# Shaping a minibinder against L-dopachrome isomerase

The target is L-dopachrome isomerase from the fungal order Polyporales. Its binding site spans helices and loops, with hydrophobic side chains lying among charged ones.

Target sequence: MPSLELITNVKLDDPKAFVVEFSGFSAELLKKPLQYICVSYTYNENLAWNATFDPAFLLHITSLDNLNPETNIVYSEKIFEFVEAKLQIPGHRGYISFSDPGRENLGHAKTTFASILASLK

Starting sequence of the 65-residue minibinder: SKTEEYIRAFNAAKTLDEARDIYVKLFIAAVAENGGYTHEEVKPLYRRAFEISGGNEDETDDLFV

Predicted starting complex, target first:
């Protein structure tokens, strides 16, 4: 189910290709089915870090059941490496937030993930 | 197909960690080859993962959300 919402001051020539690539990378990293991964890229020329407009990003990740202090360290490391390689953003110029809203608090397919999971059984 | 290959590997997995790694690759292949799986197609995968876990519902559920 993960969603990844990226805001950056880096403008991409082919944002759809990037989003498809980030989706596959995220499925491997988060160990979640690709068909449930949702990625958004937003270009915001007005995004600043340290009050400067050099390359920077904000990333919000919503995911169920796989966010904890130990895994979040690994996710942060791998995502910063990916973002640096693909967007040329230095490894200190961004923030990643991780949120697990709980299965009952995440809607999909006109229901919640708690209900979807119960119906798999 | 790659999808069929990964289904066989998933069913042969001996731990949930192994099954999880295969499950990721299975869905990458399924999206590429078939546009993904329906809910009904996921049910037998859940059942198999539940067997692999030794009947541990909580550990099995974590794989499928």
């Amino acid at each position: 189910m993960p969603s990844l919402e990226l805001i950056t001051n880096v403008k991409l020539d082919d944002p759809k290709a990037f989003v498809v690539e980030f989706s596959g990378f995220s499925a491997e990293l988060l160990k979640k089915p690709l068909q449930y991964i949702c990625v958004s890229y937003t270009y915001n020329e007005n995004l600043a870090w340290n009050a400067t407009f050099d390359p920077a990003f904000l990333l919000h990740i919503t995911s169920l059941d796989n966010l904890n202090p130990e895994t979040n360290i690994v996710y942060s490391e791998k995502i910063f490496e990916f973002v640096e390689a693909k967007l040329q953003i230095p490894g200190h110029r961004g923030y990643i937030s991780f949120s697990d809203p709980g299965r009952e608090n995440l809607g999909h397919a006109k229901t919640t993930f708690a209900s979807i999971l119960a119906s798999l059984k | 197909s790659k999808t069929e290959e990964y289904i066989r590997a998933f069913n042969a997995a001996k731990t949930l960690d192994e099954a999880r790694d295969i499950y990721v690759k299975l869905f990458i292949a399924a999206v590429a080859e078939n546009g993904g799986y329906t809910h009904e197609e996921v049910k037998p995968l859940y059942r198999r993962a539940f067997e692999i876990s030794g009947g541990n519902e909580d550990e099995t559920d974590d794989l499928f959300v």

At the start, binder helix 2 lies against the target stretch from Glu28 to Gln35, helix 3 gathers around target Leu120, and acidic residues of helix 4 face target Arg103 and Lys121. All structures and binding outcomes here are computed predictions rather than measurements. Each step mutates the parent sequence, meaning the best design so far, and is compared with it.

## Step 1: H39R

The mutation H39R leaves predicted binding essentially unchanged. In binder helix 3, His39 hydrogen-bonds to target Ser119 and rests against Ser119 and Leu120. Arginine retains the hydrogen bond and the Leu120 contact while reaching target Ile116, so either polar side chain appears able to serve here. The parent sequence keeps histidine.

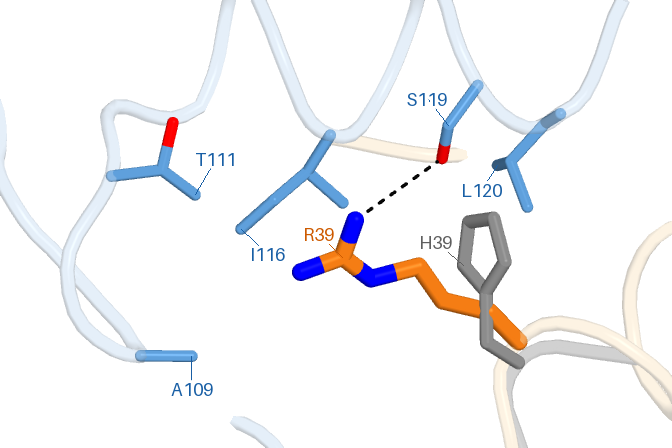
H39R beside target Ile116, Ser119 and Leu120, with the old side chain in gray, the new one in orange and target residues in blue. These views use one predicted model apiece and draw its polar contacts as dashes; the discussion ignores those that don't recur across predictions.

## Step 2: Y46M

Y46M brings a large predicted loss and is discarded. Tyr46, in binder helix 3, lies against target Leu120 and Lys121; with methionine there, the binder can no longer be placed reliably on the target. A flexible chain may be a poor substitute for the broad, rigid ring.

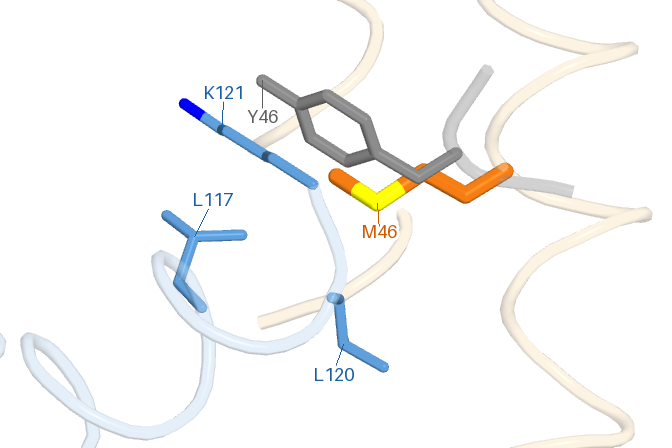
Y46M with target Leu117, Leu120 and Lys121.

## Step 3: Y23I and K43Y

Together, Y23I and K43Y perform about as well as the parent sequence in silico, and neither is kept. In helix 2, Ile23 gives up the tyrosine's steady contact with target Pro33, while in helix 3, Tyr43 meets target Leu120 as lysine does. Elsewhere, binder Asp61 gains packing against target Arg103, binder Val65 trades target Asp65 for Phe113, and binder Phe64 leaves Leu120. These changes may offset one another, or each may matter little.

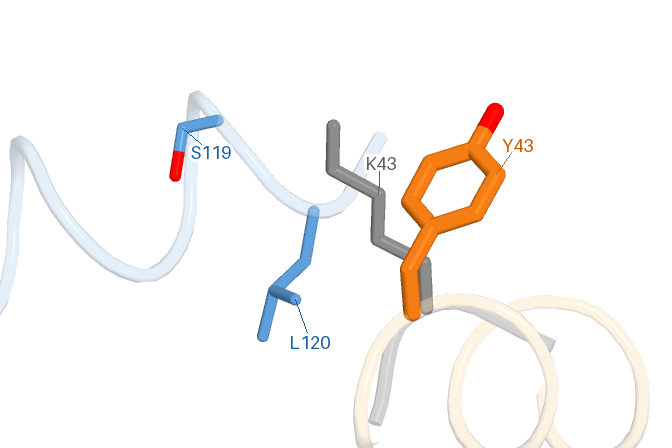
K43Y next to target Ser119 and Leu120.

## Step 4: F27M and V65K

With F27M and V65K, the design is expected to be a much weaker binder, and the parent sequence stands. Phe27 in helix 2 covers target Pro33 and Gln35. The binder's terminal Val65 nestles among target Leu64, Asp65, Arg103 and Leu117, its backbone hydrogen-bonded to Lys32. The variant has no dependable bound structure. Losing the ring or putting a positive charge near Arg103 could be responsible, but the pair cannot separate these causes.

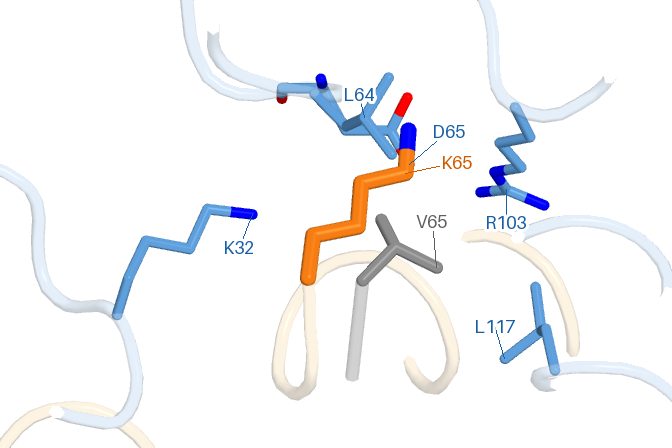
V65K, with the variant overlaid on the parent's pose, among target Lys32, Leu64, Asp65, Arg103 and Leu117.

## Step 5: D62A

D62A makes no appreciable difference in silico, so the parent sequence is unchanged. Asp62 in binder helix 4 forms a salt bridge with target Arg103 but also presses against the like-charged target Asp65. Alanine only grazes these residues and target Lys32. Removing an attraction and a repulsion together plausibly leaves the balance level.

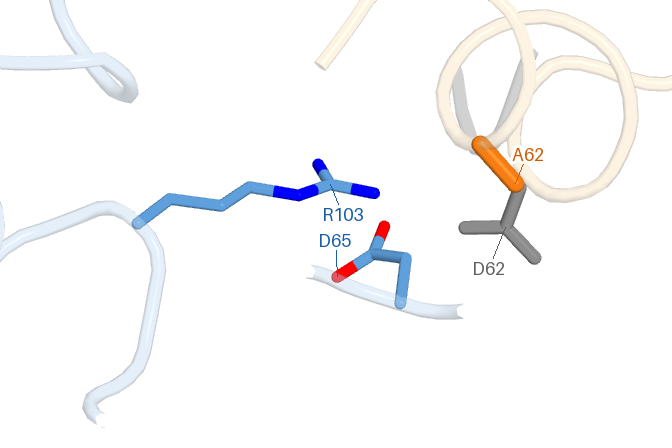
D62A facing target Asp65 and Arg103.

## Step 6: F64M

F64M yields a predicted gain and enters the parent sequence. Phe64 in helix 4 leans on target Leu120, whereas methionine only brushes target Pro33, Tyr36 and Leu117. Its neighbors shift as well. Binder Asp61 gains packing against target Arg103, and binder Val65 settles against target Tyr36 and Phe113, giving up Leu64, Asp65 and its backbone hydrogen bond to Lys32. The benefit may come from seating the terminal valine against aromatic rings, since methionine itself makes so little contact.

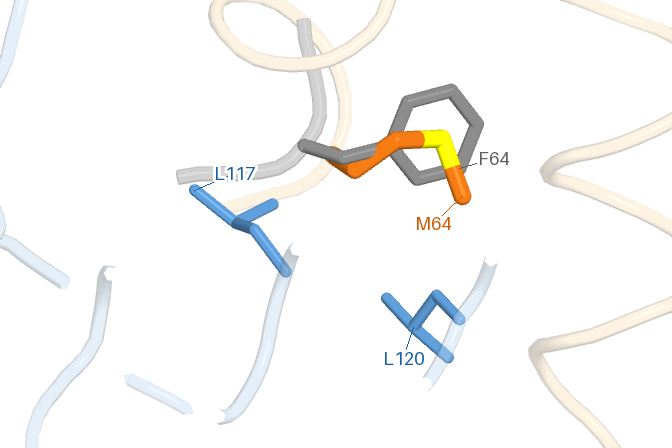
F64M near target Leu117 and Leu120.

## Step 7: Y23G and Y46E

The variant carrying Y23G and Y46E underperforms severely in silico and is dropped. It removes the binder rings that meet target Pro33 and target Leu120 and Lys121, respectively, and no credible bound arrangement emerges. Glycine can destabilize a helix, and glutamate is a poor partner for leucine. Step 2 suggests that losing Tyr46 could be enough, although neither mutation is tested alone.

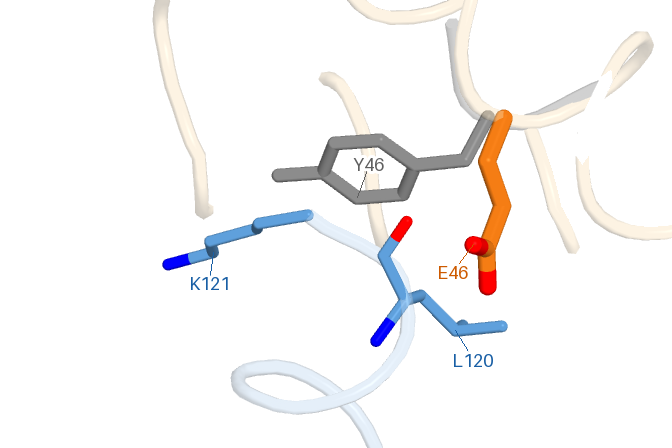
Y46E, with the variant overlaid on the parent's pose, beside target Leu120 and Lys121.

## Step 8: D58E

A predicted loss follows D58E, which is not retained. At this helix 4 position, both aspartate and glutamate make only marginal contact with target Arg103, so the local contacts do not explain the result. The cost may be indirect: binder His39 loses its hydrogen bond to the backbone of target Ser119, and binder Val65 parts from target Tyr36.

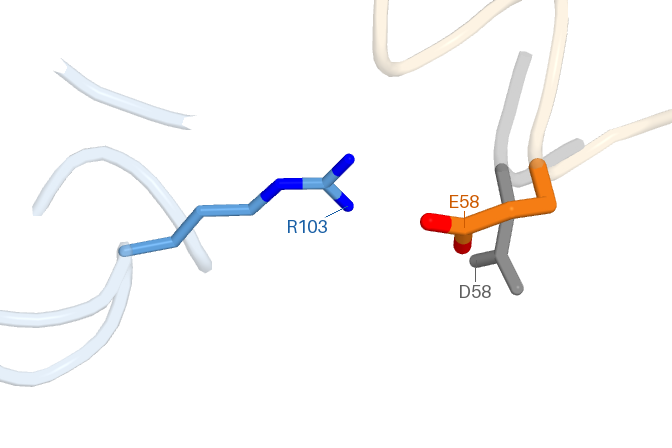
D58E with target Arg103.

## Step 9: Y37P

Y37P is expected to make a far weaker binder and is set aside. Tyr37, in the loop between binder helices 2 and 3, hydrogen-bonds through its backbone to target Gln35. With proline, the binder's placement becomes uncertain. Proline lacks an amide hydrogen and restricts backbone angles, either of which could disrupt this bond.

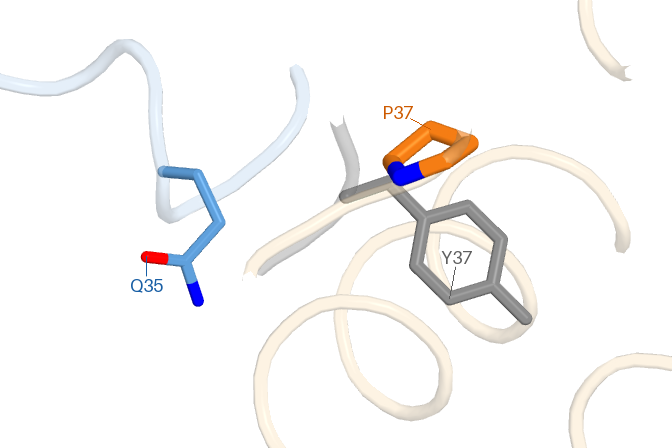
Y37P beside target Gln35.

## Step 10: Y23F

Y23F underperforms in silico, and tyrosine stays. Both rings sit against target Pro33. Farther away, binder His39 loses its hydrogen bond to the target Ser119 backbone, binder Val65 moves from target Tyr36 to Leu64 and Asp65, and binder Met64 picks up target Leu120. The lost contacts echo step 8 and may matter here too, but why removing a hydroxyl should disturb them is unclear, especially as isoleucine is tolerated in the step 3 pair.

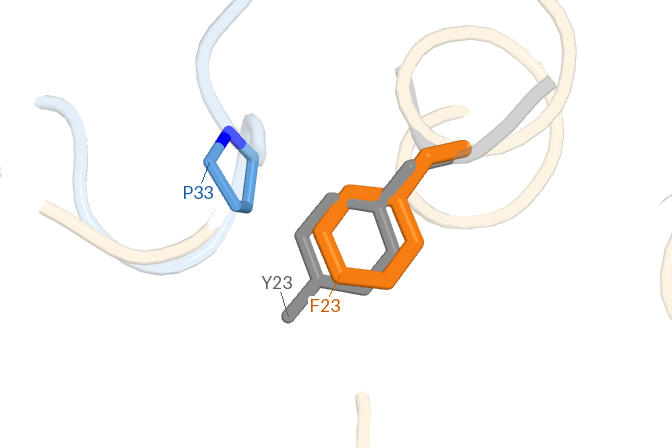
Y23F against target Pro33.

## Step 11: D62A

Applied to the current parent sequence, D62A produces a predicted gain and is carried forward. Binder Asp62 now has a backbone hydrogen bond to target Lys32. Alanine preserves that bond and the packing against target Asp65, while shedding both the repulsion from Asp65 and the salt bridge to target Arg103.

Only F64M distinguishes this parent from that of step 5. It may position the helix end so that alanine stays in contact, letting relief of the repulsion pay off. A mutation's value can thus depend on its background.

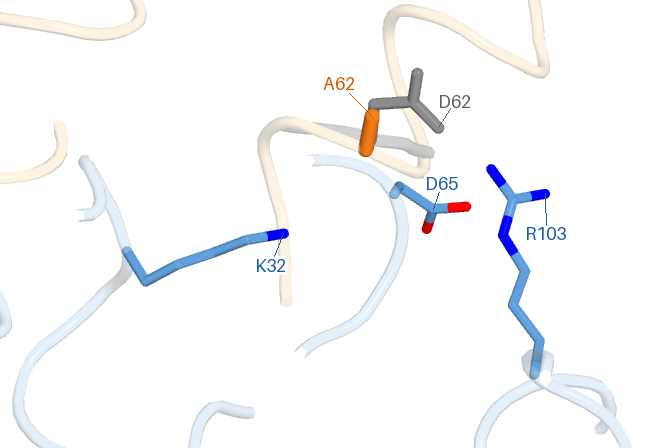
D62A among target Lys32, Asp65 and Arg103.

## Step 12: V31F

For V31F the predicted loss is large, and the mutation is rejected. Val31 in binder helix 2 fits against target Leu34 and Gln35, while phenylalanine holds only Leu34. The ring is probably too bulky for this space, so added hydrophobic surface brings no better packing.

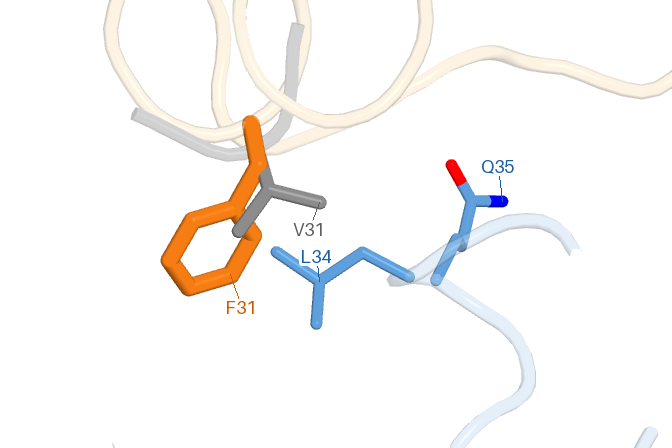
V31F next to target Leu34 and Gln35.

## Step 13: F27A

The F27A variant is expected to be a weaker binder and is not adopted. Alanine still touches target Pro33 but lacks the ring's contact with target Gln35. The likely cost is that helix 2 gives up packing surface and a methyl group offers nothing in exchange.

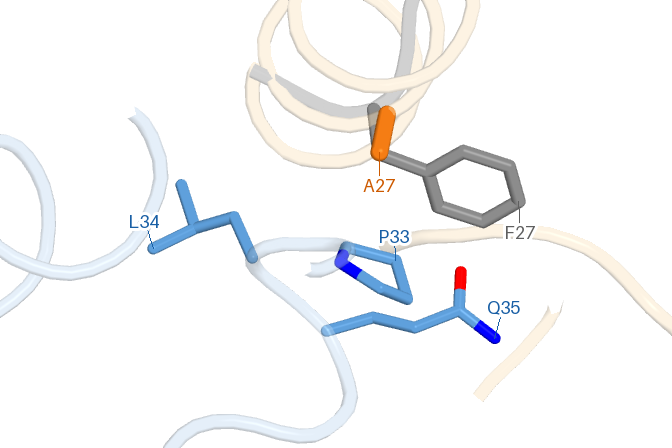
F27A with target Pro33, Leu34 and Gln35.

## Step 14: V24T

V24T underperforms by a wide margin in silico, leaving the parent sequence in place. Val24 in helix 2 contacts target Ala27, Glu28 and Lys31; threonine retains only Glu28. The two side chains are similar in shape, so polarity is the probable cause. Despite their charged tips, glutamate and lysine have hydrocarbon stems which, together with alanine, can suit a methyl group better than a hydroxyl.

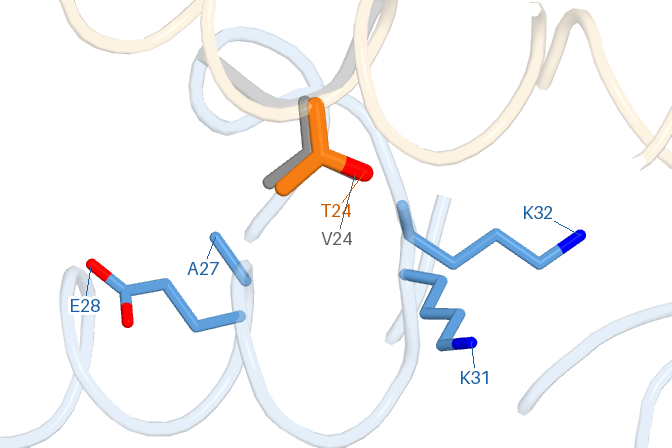
V24T among target Ala27, Glu28, Lys31 and Lys32.

## Step 15: Y37F

The Y37F variant outperforms the parent sequence in silico and replaces it. Phenylalanine keeps the binder loop's backbone hydrogen bond to target Gln35, a bond that does not involve the tyrosine hydroxyl. This fits the mutation being tolerated where proline is not, but the unchanged contact does not explain the gain.

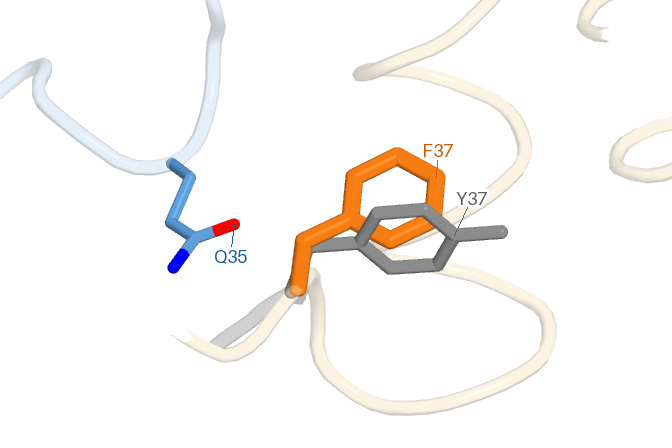
Y37F beside target Gln35.

## Step 16: F27S and V42L

Combining F27S and V42L is expected to give a stronger binder, and both join the parent sequence. Ser27 keeps the contact with target Pro33 and loses that with Gln35, but adds a hydrogen bond to the backbone of target Leu34. In helix 3, Leu42 meets target Leu120 as valine does, and in helix 2, Val24 regains contact with target Ala27.

Unlike alanine in step 13, serine may repay the loss of the ring with a polar bond. The larger leucine could also improve packing, so neither mutation can take sole credit.

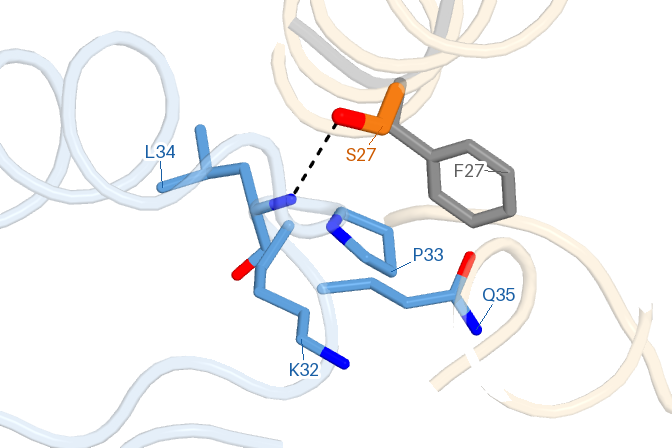
F27S alongside target Lys32, Pro33, Leu34 and Gln35.

## Step 17: D58L

D58L is roughly neutral in silico and is not kept. In this parent, binder Asp58 engages target Arg103 through a salt bridge and a backbone hydrogen bond, whereas leucine hardly reaches it. Binder Leu42 and Ala62 also lose their packing with target Leu120 and Asp65, respectively. The contacts do not reveal why these losses cost so little.

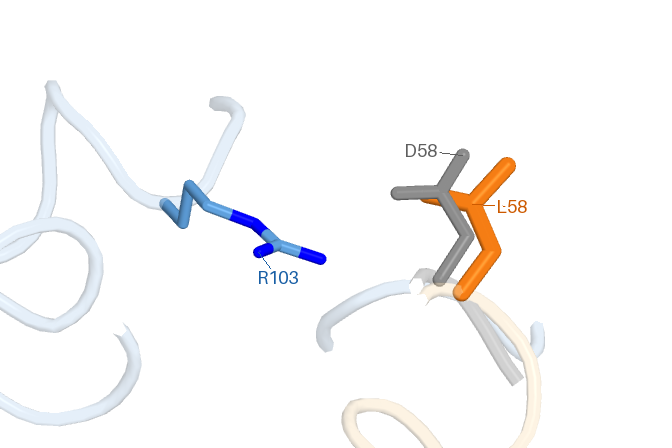
D58L near target Arg103.

## What the target wants from a binder

The best design is that of step 16. It carries F27S, Y37F, V42L, D62A and F64M, has a confidently modelled interface, and is expected to be a much stronger binder than the start.

Final sequence: SKTEEYIRAFNAAKTLDEARDIYVKLSIAAVAENGGFTHEELKPLYRRAFEISGGNEDETDALMV

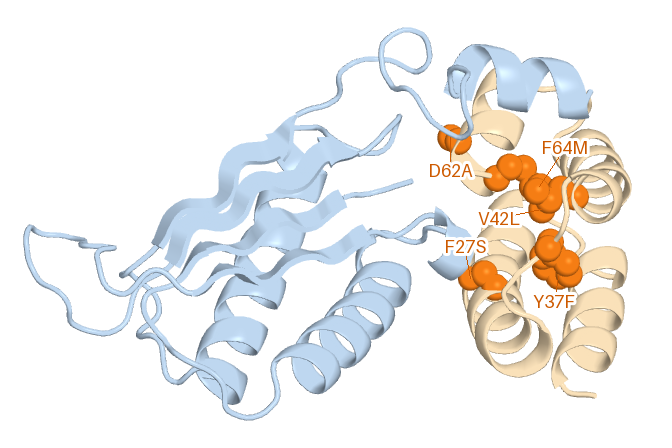
The whole final complex, with the target in pale blue, the binder in pale orange and side chains that differ from the start as orange spheres.

Along the target stretch from Ala27 to Gln35, the predictions favor compact hydrophobic side chains at binder positions 24 and 31, and tyrosine over phenylalanine at 23. Binder Ile28 adds packing, while Asp21 and Lys25 pair with target Lys31 and Glu28, respectively. At binder position 27, phenylalanine is preferred to alanine, and a serine that bonds to the target backbone does better still when accompanied by Leu42. In the following loop, the favored residue is Phe37, with its backbone bonded to target Gln35.

Around target Leu120, the predictions favor keeping binder Tyr46, supported by Leu42, Lys43 and a hydrogen-bonding histidine or arginine at 39. Binder Glu57, Asp58 and Asp61 complement target Arg103 and Lys121, although the charge at 58 appears dispensable. At the binder's end, the preferred combination is Met64 with an uncharged Ala62 beside target Asp65, and Val65 lying against target Tyr36, Phe113 and Leu117.

The single changes to the binder that the predictions most disfavor are a polar threonine at 24, a bulky ring at 31, proline at 37 and methionine in place of the ring at 46. Glutamate at 58 carries a smaller predicted penalty, and the pairs F27M with V65K and Y23G with Y46E are also best avoided.